# Side-chain swaps in a nanobody against a DnaJ-like protein

The target is a DnaJ-like protein: MTLDWPQGWERTPPAERERTRKFDSTIGSTTKQLAAEMERVGPDSWRASTGSGGSHTKRNGLPKASANPDDPGFVLRWTKDGHQHAVACDAYARLESNARAVLLWVRETRLRGDRPVRTGQDEFATARLPSGDEDALVQRPPPGDVLGVQPGASEAVVQAAYQEQVKQAHPDQGGSAEELELVRWARDELLGEVEP

The starting nanobody, numbered sequentially rather than by an antibody scheme: QVQLVESGGGVVQPGRSLRLSCAASGFTPSIRRMGWYRQAPGKQRELVASIKVSDGSTNYADSVKGRFTISRDNSKNTMYLQMNSLKPEDTAVYYCATEALYNPVQVAYWGQGTQVTVSS

This is the structural model for those sequences.
């Protein structure tokens, strides 16, 4: 069957797909673990999509261990509380690697939402914001994106970017207190120590 | 992460125009692409228009080229679909969507949809 890749999303060119052994996993273990993660997420419905035909897929479109499609992409789709979701990966040459990347993202995202400190926010549910209270959105951009710097930028680069952004965020320049606080928070995150 | 709320749908006569809006609340960090999709009764959801954040390049379904225009207003965190010369075939629920990259996975966020009905 044809991979149900989200329309308009780019595909990783076959020559750019990484051949990797870093996951040390199988299709069987990955699909079992993904099904378990989806039970914990508790969607209204969910389905996987691969380049495999019906004889090489099992329930919810998950691939069987025998699957070896020419198109190694993996798509996971689900609905919850009226919202549609999709996560996809085709960065790797092998189906099992792409499925594993999706599994690990789902697991990490779910576990981040269970932490007592909201460092990763409610990743699955942020599209269902409380009515009329955008301050309840703890979903902030990565601090590097707020300041326009690369991850791991030096302190000097971070400080220079901060000074420029603060000028534009200042109420005197048409900014807001909320923008100013976001910019300050981003600087503090990049320069402050965040315990692993 | 992002709540997407569509507006601007309604009932219009053939040949008229509508402008759909998509307001994003929350934050918009790793968004690579924004777009509009539609789904008519009994049909699969199809891409109508998309815009790539990095360079502003656009893509349109053949059925809407020359009639529809996608645009963004970065200052208001809002995306638009200007729909001109509407036809009955354009009747559908229209969805705003974003594609976020969490290297190496791509993640979709979808709105709830707004109804557009084109009839005499």
């Amino acid at each position: 069957m044809t991979l149900d890749w989200p329309q308009g999303w780019e595909r990783t060119p076959p020559a750019e797909r990484e051949r990797t052994r870093k996951f040390d996993s199988t299709i069987g273990s990955t699909t079992k673990q993904l099904a378990a993660e989806m039970e914990r997420v508790g969607p209204d419905s969910w389905r996987a999509s691969t380049g495999s035909g019906g004889s090489h897929t099992k329930r919810n479109g998950l691939p069987k261990a025998s699957a070896n499609p020419d198109d190694p992409g993996f798509v996971l789709r689900w609905t919850k509380d009226g919202h549609q979701h999709a996560v996809a990966c085709d960065a790797y040459a092998r189906l099992e690697s792409n499925a594993r990347a999706v599994l690990l993202w789902v697991r990490e995202t779910r576990l981040r939402g269970d932490r007592p400190v909201r460092t990763g926010q409610d990743e699955f549910a942020t599209a269902r914001l409380p009515s009329g209270d955008e301050d309840a959105l703890v979903q902030r951009p990565p601090p590097g994106d707020v300041l326009g710097v690369q991850p791991g930028a030096s302190e000097a680069v971070v400080q220079a970017a901060y000074q420029e952004q603060v000028k534009q965020a200042h109420p005197d320049q048409g900014g807001s207190a909320e923008e100013l606080e976001l910019v300050r928070w981003a600087r503090d995150e990049l320069l402050g120590e965040v315990e692993p | 992460q992002v709540q997407l709320v569509e507006s601007g749908g309604g009932v219009v006569q053939p040949g008229r125009s509508l402008r759909l809006s998509c307001a994003a609340s929350g934050f918009t960090p790793s968004i690579r692409r924004m777009g509009w999709y539609r789904q008519a009764p009994g049909k699969q959801r199809e891409l109508v228009a998309s815009i790539k954040v990095s360079d502003g390049s656009t893509n349109y379904a053949d059925s809407v080229k020359g009639r529809f225009t996608i645009s963004r207003d970065n200052s208001k965190n809002t995306m638009y679909l200007q729909m001109n010369s509407l036809k009955p075939e354009d009747t559908a629920v229209y969805y705003c969507a974003t594609e976020a990259l969490y290297n190496p996975v791509q993640v979709a966020y979808w709105g709830q949809g707004t109804q557009v009905t084109v009839s005499s």

Every structure and binding effect described here is computed, not measured.

1. The predicted effect of Arg33→Asn with Val105→Leu is a large drop in binding from the starting design, our baseline. In that design, CDR1's Arg33 forms a salt bridge with target Glu10 and hydrogen-bonds to the target's Gly8 backbone, while CDR3's Val105 nestles among target Val87, Cys89, Ala101, Val102 and Trp105. The mutant cannot be placed reliably. Lost charge or a crowded pocket could be responsible.

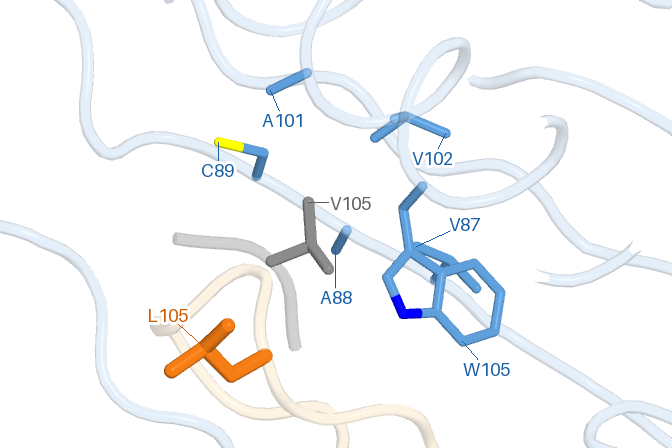
Val105→Leu overlaid on the earlier pose, with the old side chain gray, the new one orange, and target Val87, Ala88, Cys89, Ala101, Val102 and Trp105 blue. The close-ups each come from a single predicted structure, whose polar contacts are dashed; the discussion ignores those that don't recur across predictions.

2. With Arg33→Asp and Val105→Leu, the binder is predicted to be much weaker than the baseline. Again no dependable pose emerges. Aspartate would put a negative charge near target Glu10, where arginine supplies a positive one. Both mutants so far share Leu105, however, so we cannot pin the loss on position 33.

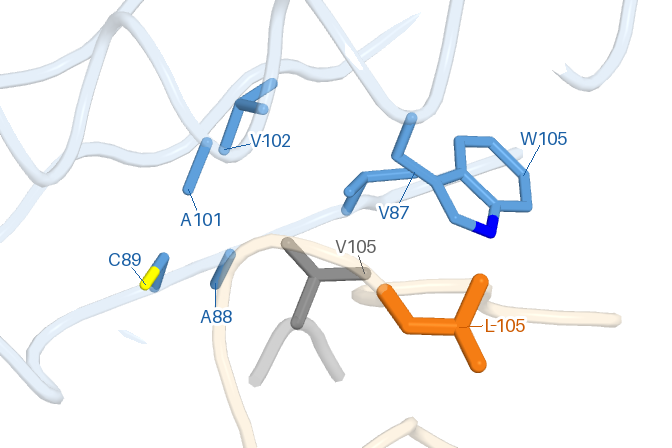
Val105→Leu overlaid on the earlier pose, among target Val87, Ala88, Cys89, Ala101, Val102 and Trp105.

3. The binder is changed by Glu99→Leu alone, and modelled binding is severely impaired. In the baseline, this CDR3 glutamate lies against target Trp9. Leucine might seem a natural partner for an indole ring, yet the mutant finds no convincing fit, suggesting that glutamate contributes more than nonpolar surface.

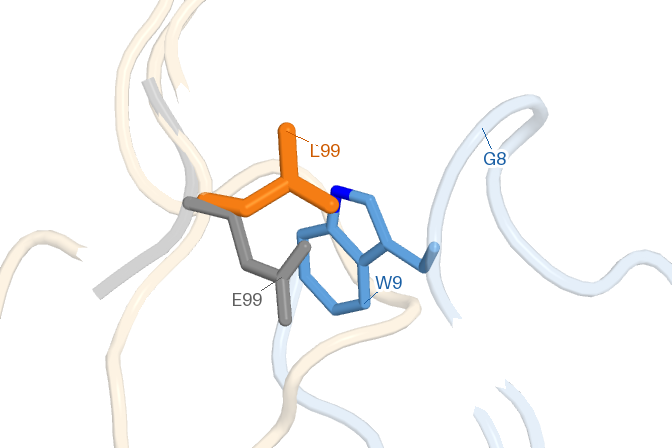
Glu99→Leu overlaid on the earlier pose, beside target Gly8 and Trp9.

4. Next comes Thr28→Pro with Gln106→Tyr: a predicted improvement on the baseline. Position 28, in CDR1, makes no lasting target contact with either side chain. In CDR3, Tyr106 keeps glutamine's backbone hydrogen bond to target Ala88 and its packing on target Trp9, and also reaches target Trp5. That aromatic contact is a plausible source of the gain, although the swaps are not separated. The pose shifts too, bringing binder Gln1 against target Asp122, binder Tyr102 against target Ala127, and binder Arg45 near the like charge of target Arg77. Both swaps enter the baseline.

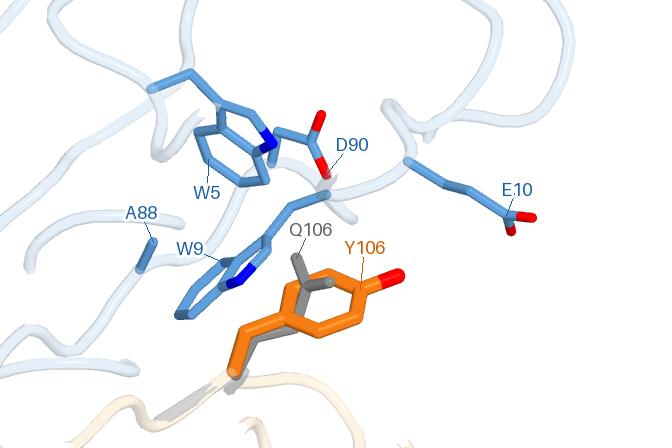
Gln106→Tyr with target Trp5, Trp9, Glu10, Ala88 and Asp90.

5. For the mutant carrying Glu99→Tyr and Pro104→Leu, computed affinity is far below the new baseline's, and the complex is poorly defined. Before the swaps, Glu99 touches target Trp9 and Pro104 rests on target Cys89 and Tyr92. Losing proline may loosen CDR3, but replacing Glu99 could be enough by itself.

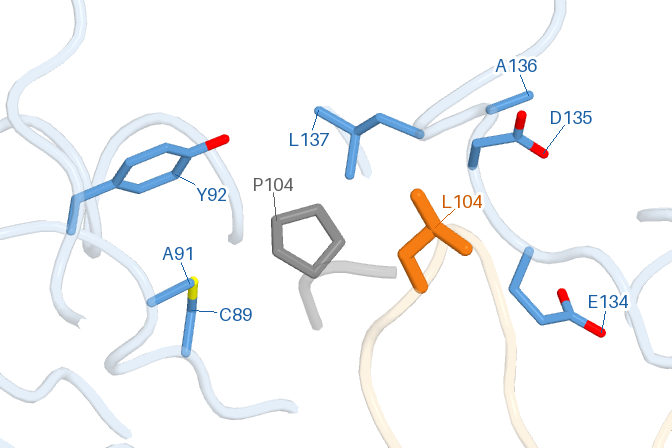
Pro104→Leu overlaid on the earlier pose, near target Cys89, Ala91, Tyr92 and Glu134 to Leu137.

6. Judged against the baseline, Glu99→Arg sharply reduces predicted binding. Arginine can stack on tryptophan, but no trustworthy arrangement replaces glutamate's contact with target Trp9. Since a hydrophobic and a cationic replacement each fare badly alone, glutamate's particular shape or charge probably matters.

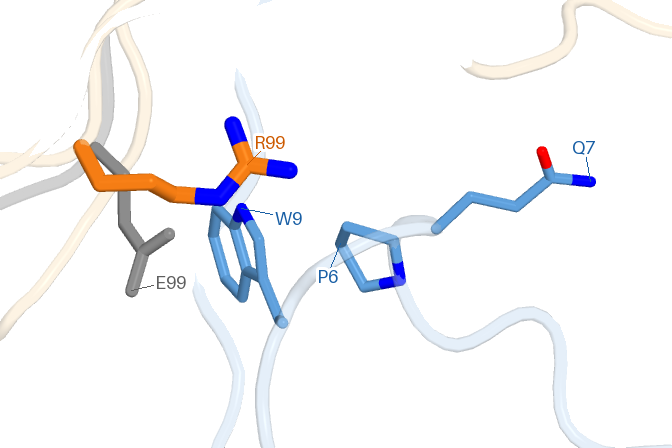
Glu99→Arg overlaid on the earlier pose, beside target Pro6, Gln7 and Trp9.

7. A binder with Glu99→Val and Tyr109→His is expected to be far weaker than the baseline. Tyr109, in CDR3, hydrogen-bonds to target His83 and lies against both it and target His85. Histidine's shorter reach might compromise those contacts, while valine removes the glutamate beside target Trp9. With no reliable pose and both changed together, their shares are unknown.

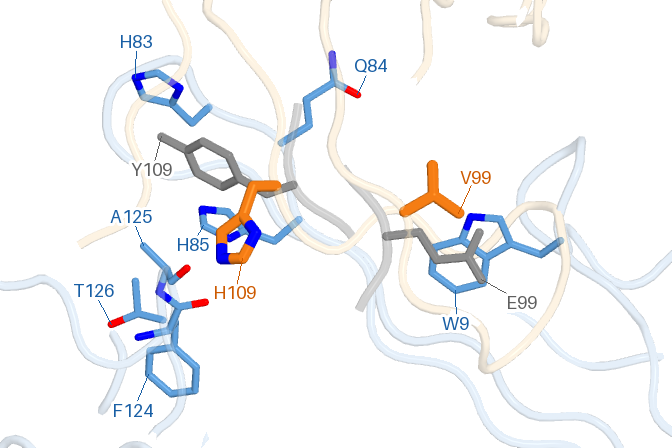
Tyr109→His and Glu99→Val overlaid on the earlier pose, with target residues including Trp9, His83, Gln84 and His85.

8. Here the binder takes Val105→Tyr and Ala108→Phe, and a large loss of predicted binding follows. In the baseline, Val105 fits between the target strand carrying Val87 and the target helix carrying Trp105, while Ala108 touches target Trp9 and pairs its backbone with target Ala86. Both swaps add considerable bulk, and either could explain why the mutant has no clear binding mode.

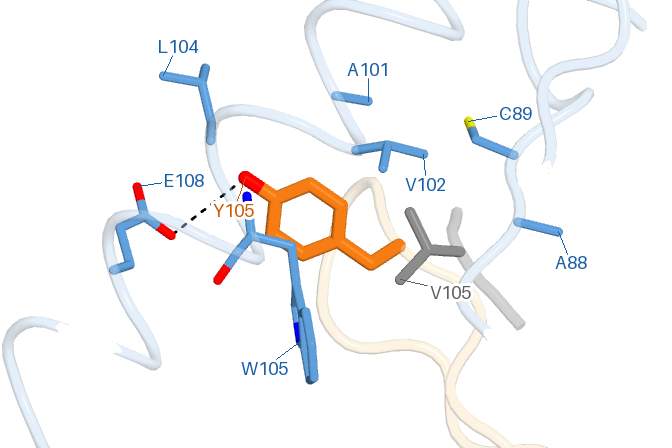
Val105→Tyr with target Ala88, Cys89, Ala101, Val102, Leu104, Trp105 and Glu108.

9. Arg33→Tyr with Tyr109→Glu: essentially no predicted change from the baseline. Arg33 only grazes target Gly8 and Glu10 in the current pose, so there may be little to lose, and tyrosine still brushes Glu10. Glu109 keeps the packing on target His85 but gives up target His83. The pose moves, parting binder Gln1 from target Asp122 and binder Tyr102 from target Ala127. Neither swap is kept.

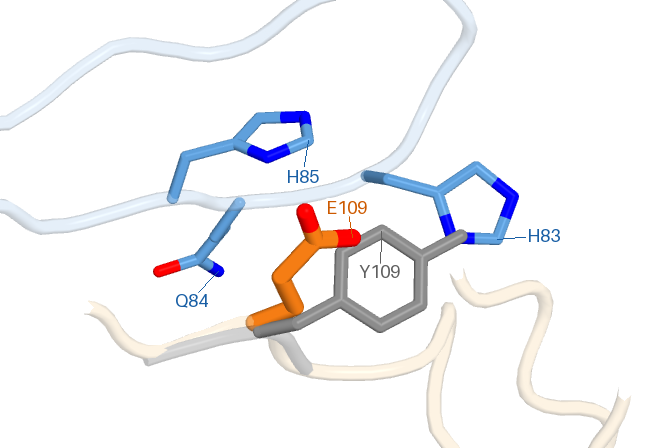
Tyr109→Glu with target His83, Gln84 and His85.

10. With Ala108→Phe alone, modelled affinity is higher than the baseline's. The backbone bond to target Ala86 survives, and packing extends from target Trp9 to target Pro6 and Ala86, as though the ring fills space that alanine leaves empty. In the adjusted pose, binder Arg33 and Tyr37 both meet target Trp9, with Tyr37 also hydrogen-bonding to it. Binder Arg45 moves away from target Arg77, and the contacts with target Asp122 and Ala127 disappear. Phe108 joins the baseline, which points to Tyr105 as the likely problem in mutant 8.

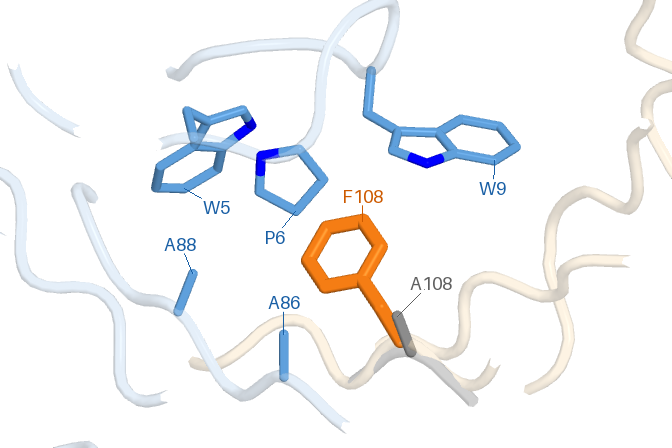
Ala108→Phe with target Trp5, Pro6, Trp9, Ala86 and Ala88.

11. The effect of Arg33→Lys with Phe108→Ile is a steep predicted fall from this baseline, leaving no credible pose. Arg33 now lies on target Trp9 and forms a salt bridge with target Glu10. Lysine keeps its charge but lacks the flat guanidinium group, and isoleucine is hydrophobic but has no ring. Flat surfaces may be what this patch around target Trp9 prefers.

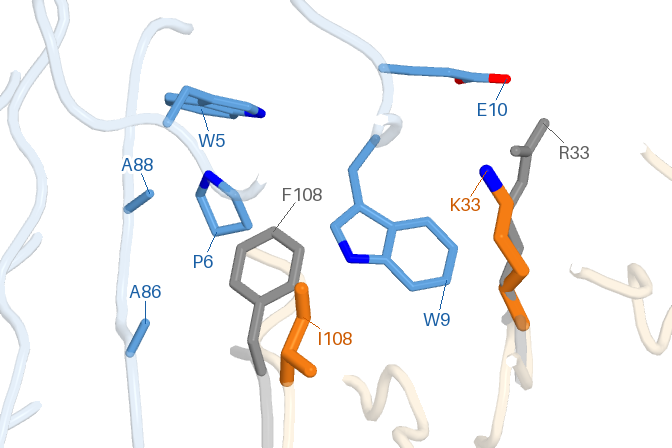
Phe108→Ile and Arg33→Lys overlaid on the earlier pose, with target Trp5, Pro6, Trp9, Glu10, Ala86 and Ala88.

12. Carrying Tyr106→Arg and Val107→Gly, the binder is modelled as much weaker than the baseline, and its placement becomes uncertain. The swaps remove the ring that meets target Trp5 and the side chain that meets target Val87 and Trp105. Glycine may also make this stretch too flexible to pair well with the target strand.

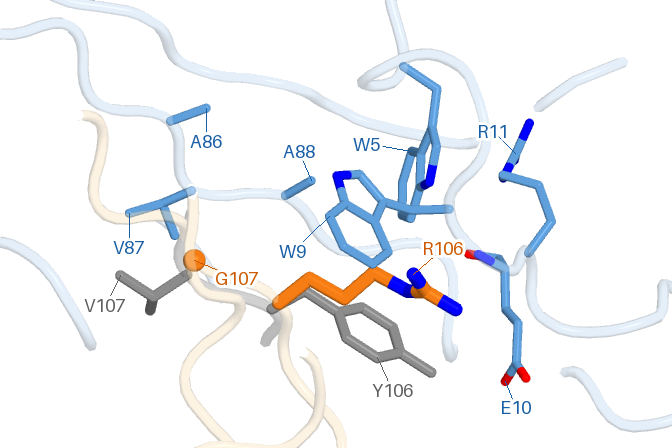
Tyr106→Arg and Val107→Gly overlaid on the earlier pose, with target residues including Trp5, Trp9, Val87 and Ala88.

13. The swaps are Phe108→Thr and Tyr109→Arg, and computed binding suffers badly relative to the baseline. Threonine is probably too small to span target Pro6, Trp9 and Ala86 as phenylalanine does, and arginine replaces the ring against target His83 and His85 with a flexible cation. No well-defined complex is available to tell us which matters more.

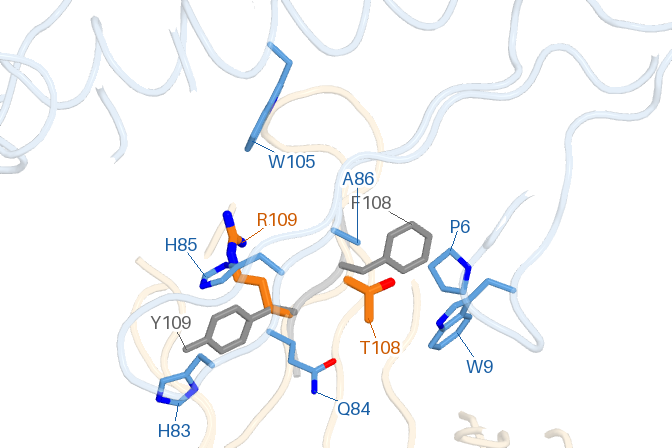
Phe108→Thr and Tyr109→Arg overlaid on the earlier pose, with target Pro6, Trp9, His83 to Ala86 and Trp105.

14. Now Tyr106→Phe: a large predicted step back from the baseline. Only a hydroxyl is removed, and although the pose shifts, phenylalanine retains both the packing on target Trp5 and the backbone bond to target Ala88. The contacts do not explain the loss.

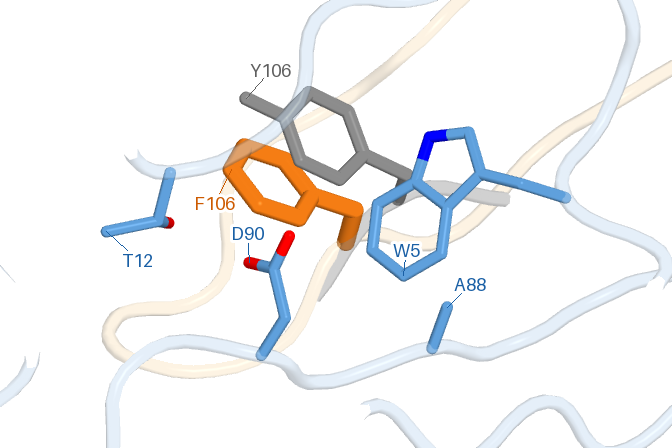
Tyr106→Phe with target Trp5, Thr12, Ala88 and Asp90.

15. The Tyr109→Trp mutant's expected affinity is far lower than the baseline's, with no secure pose. Tyrosine's hydrogen bond to target His83 is unlikely to be the whole story, because mutant 9 loses it at no net cost, albeit in another background. The larger indole may fit poorly beside target His83 and His85.

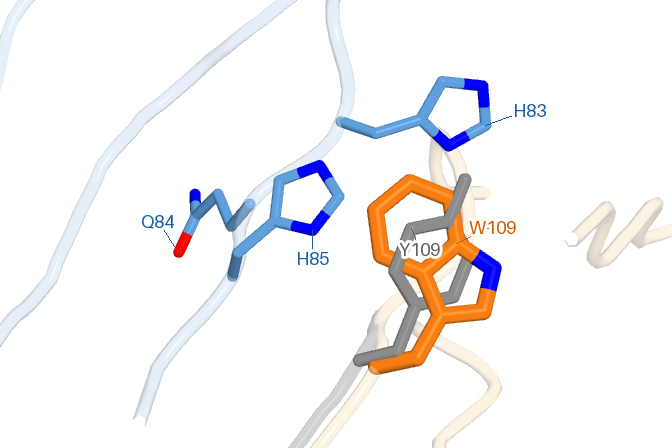
Tyr109→Trp overlaid on the earlier pose, beside target His83, Gln84 and His85.

16. Together, Ser50→Val and Tyr102→Leu reduce predicted binding relative to the baseline. In CDR2, valine turns serine's glancing touch on target Trp9 into proper packing, and the shifted pose gives binder Arg32 a salt bridge to target Glu10. Leu102, however, scarcely reaches target Trp105, on which tyrosine rests. The lost aromatic contact may outweigh those gains.

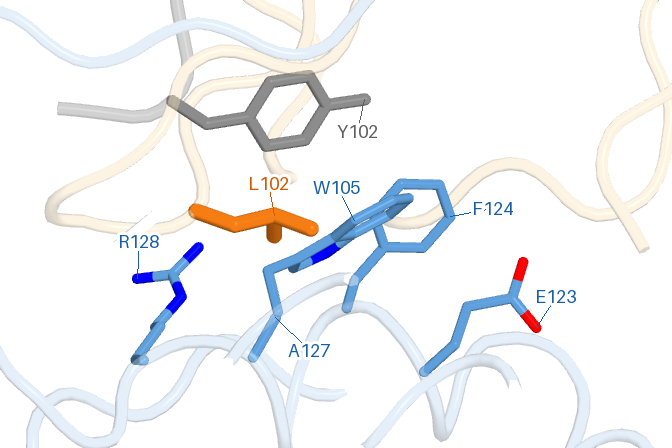
Tyr102→Leu with target Trp105, Glu123, Phe124, Ala127 and Arg128.

17. The binder is changed by Pro28→Thr and Leu101→Tyr, and predicted binding is enhanced over the baseline. Neither position holds a persistent target contact before or after, so the contacts offer no explanation. The pose does shift, and an indirect effect on loop shape is possible. Both swaps are kept, returning position 28 to its starting residue.

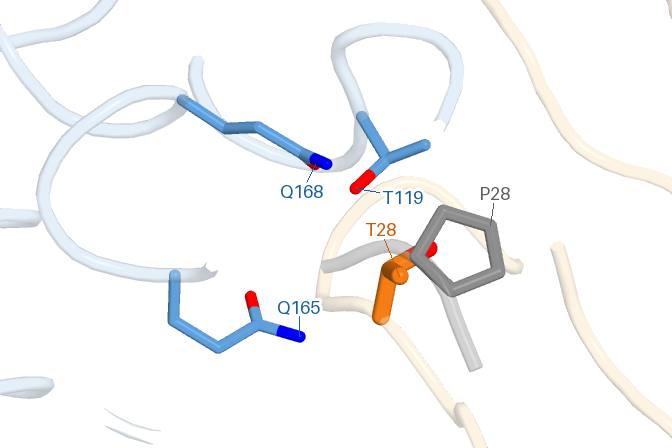
Pro28→Thr, with the old binder overlaid on the new pose and target Thr119, Gln165 and Gln168 drawn.

The best design overall is mutant 17: QVQLVESGGGVVQPGRSLRLSCAASGFTPSIRRMGWYRQAPGKQRELVASIKVSDGSTNYADSVKGRFTISRDNSKNTMYLQMNSLKPEDTAVYYCATEAYYNPVYVFYWGQGTQVTVSS

It differs from the start by Leu101→Tyr, Gln106→Tyr and Ala108→Phe, all in CDR3. It is predicted to bind far better, and its interface is modelled with confidence.

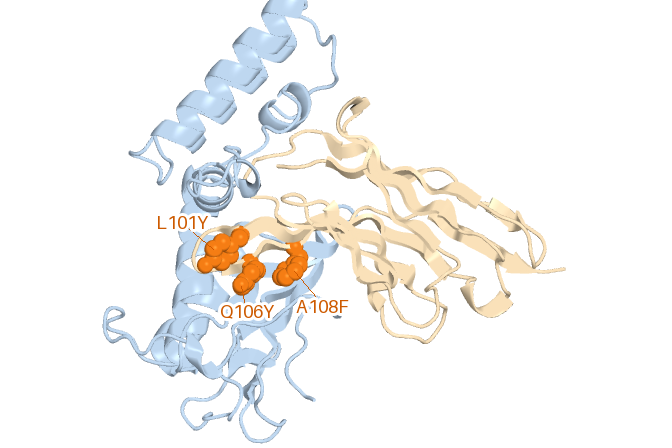
The final complex, with the target pale blue, the binder pale orange and side chains that differ from the start as orange spheres.

Against this target, the predictions favor a binder that runs alongside an exposed strand, with binder positions 106, 108 and 110 pairing backbone to backbone with target Ala88, Ala86 and Gln84. Their side chains are aromatic in the best design: Tyr106 meets target Trp5, Phe108 covers target Pro6 and Trp9, and Trp110, never varied, also reaches target Pro6. Phe108 has the most direct support as a gain, and position 106 prefers tyrosine even to phenylalanine.

The models also favor keeping compact valines at binder 105 and 107 against target Val87 and Trp105, binder Tyr102 on that same tryptophan, and binder Pro104 on target Cys89 and Tyr92, though this evidence comes from paired swaps. Binder Glu99 is best left beside target Trp9. Binder Arg33 suits target Glu10, and binder Tyr109 suits target His83 and His85, although one joint replacement of the two is tolerated. The things to avoid, on these predictions, are replacing binder Glu99, enlarging Val105, trading away the rings at 102, 106 or 108, and putting tryptophan at 109.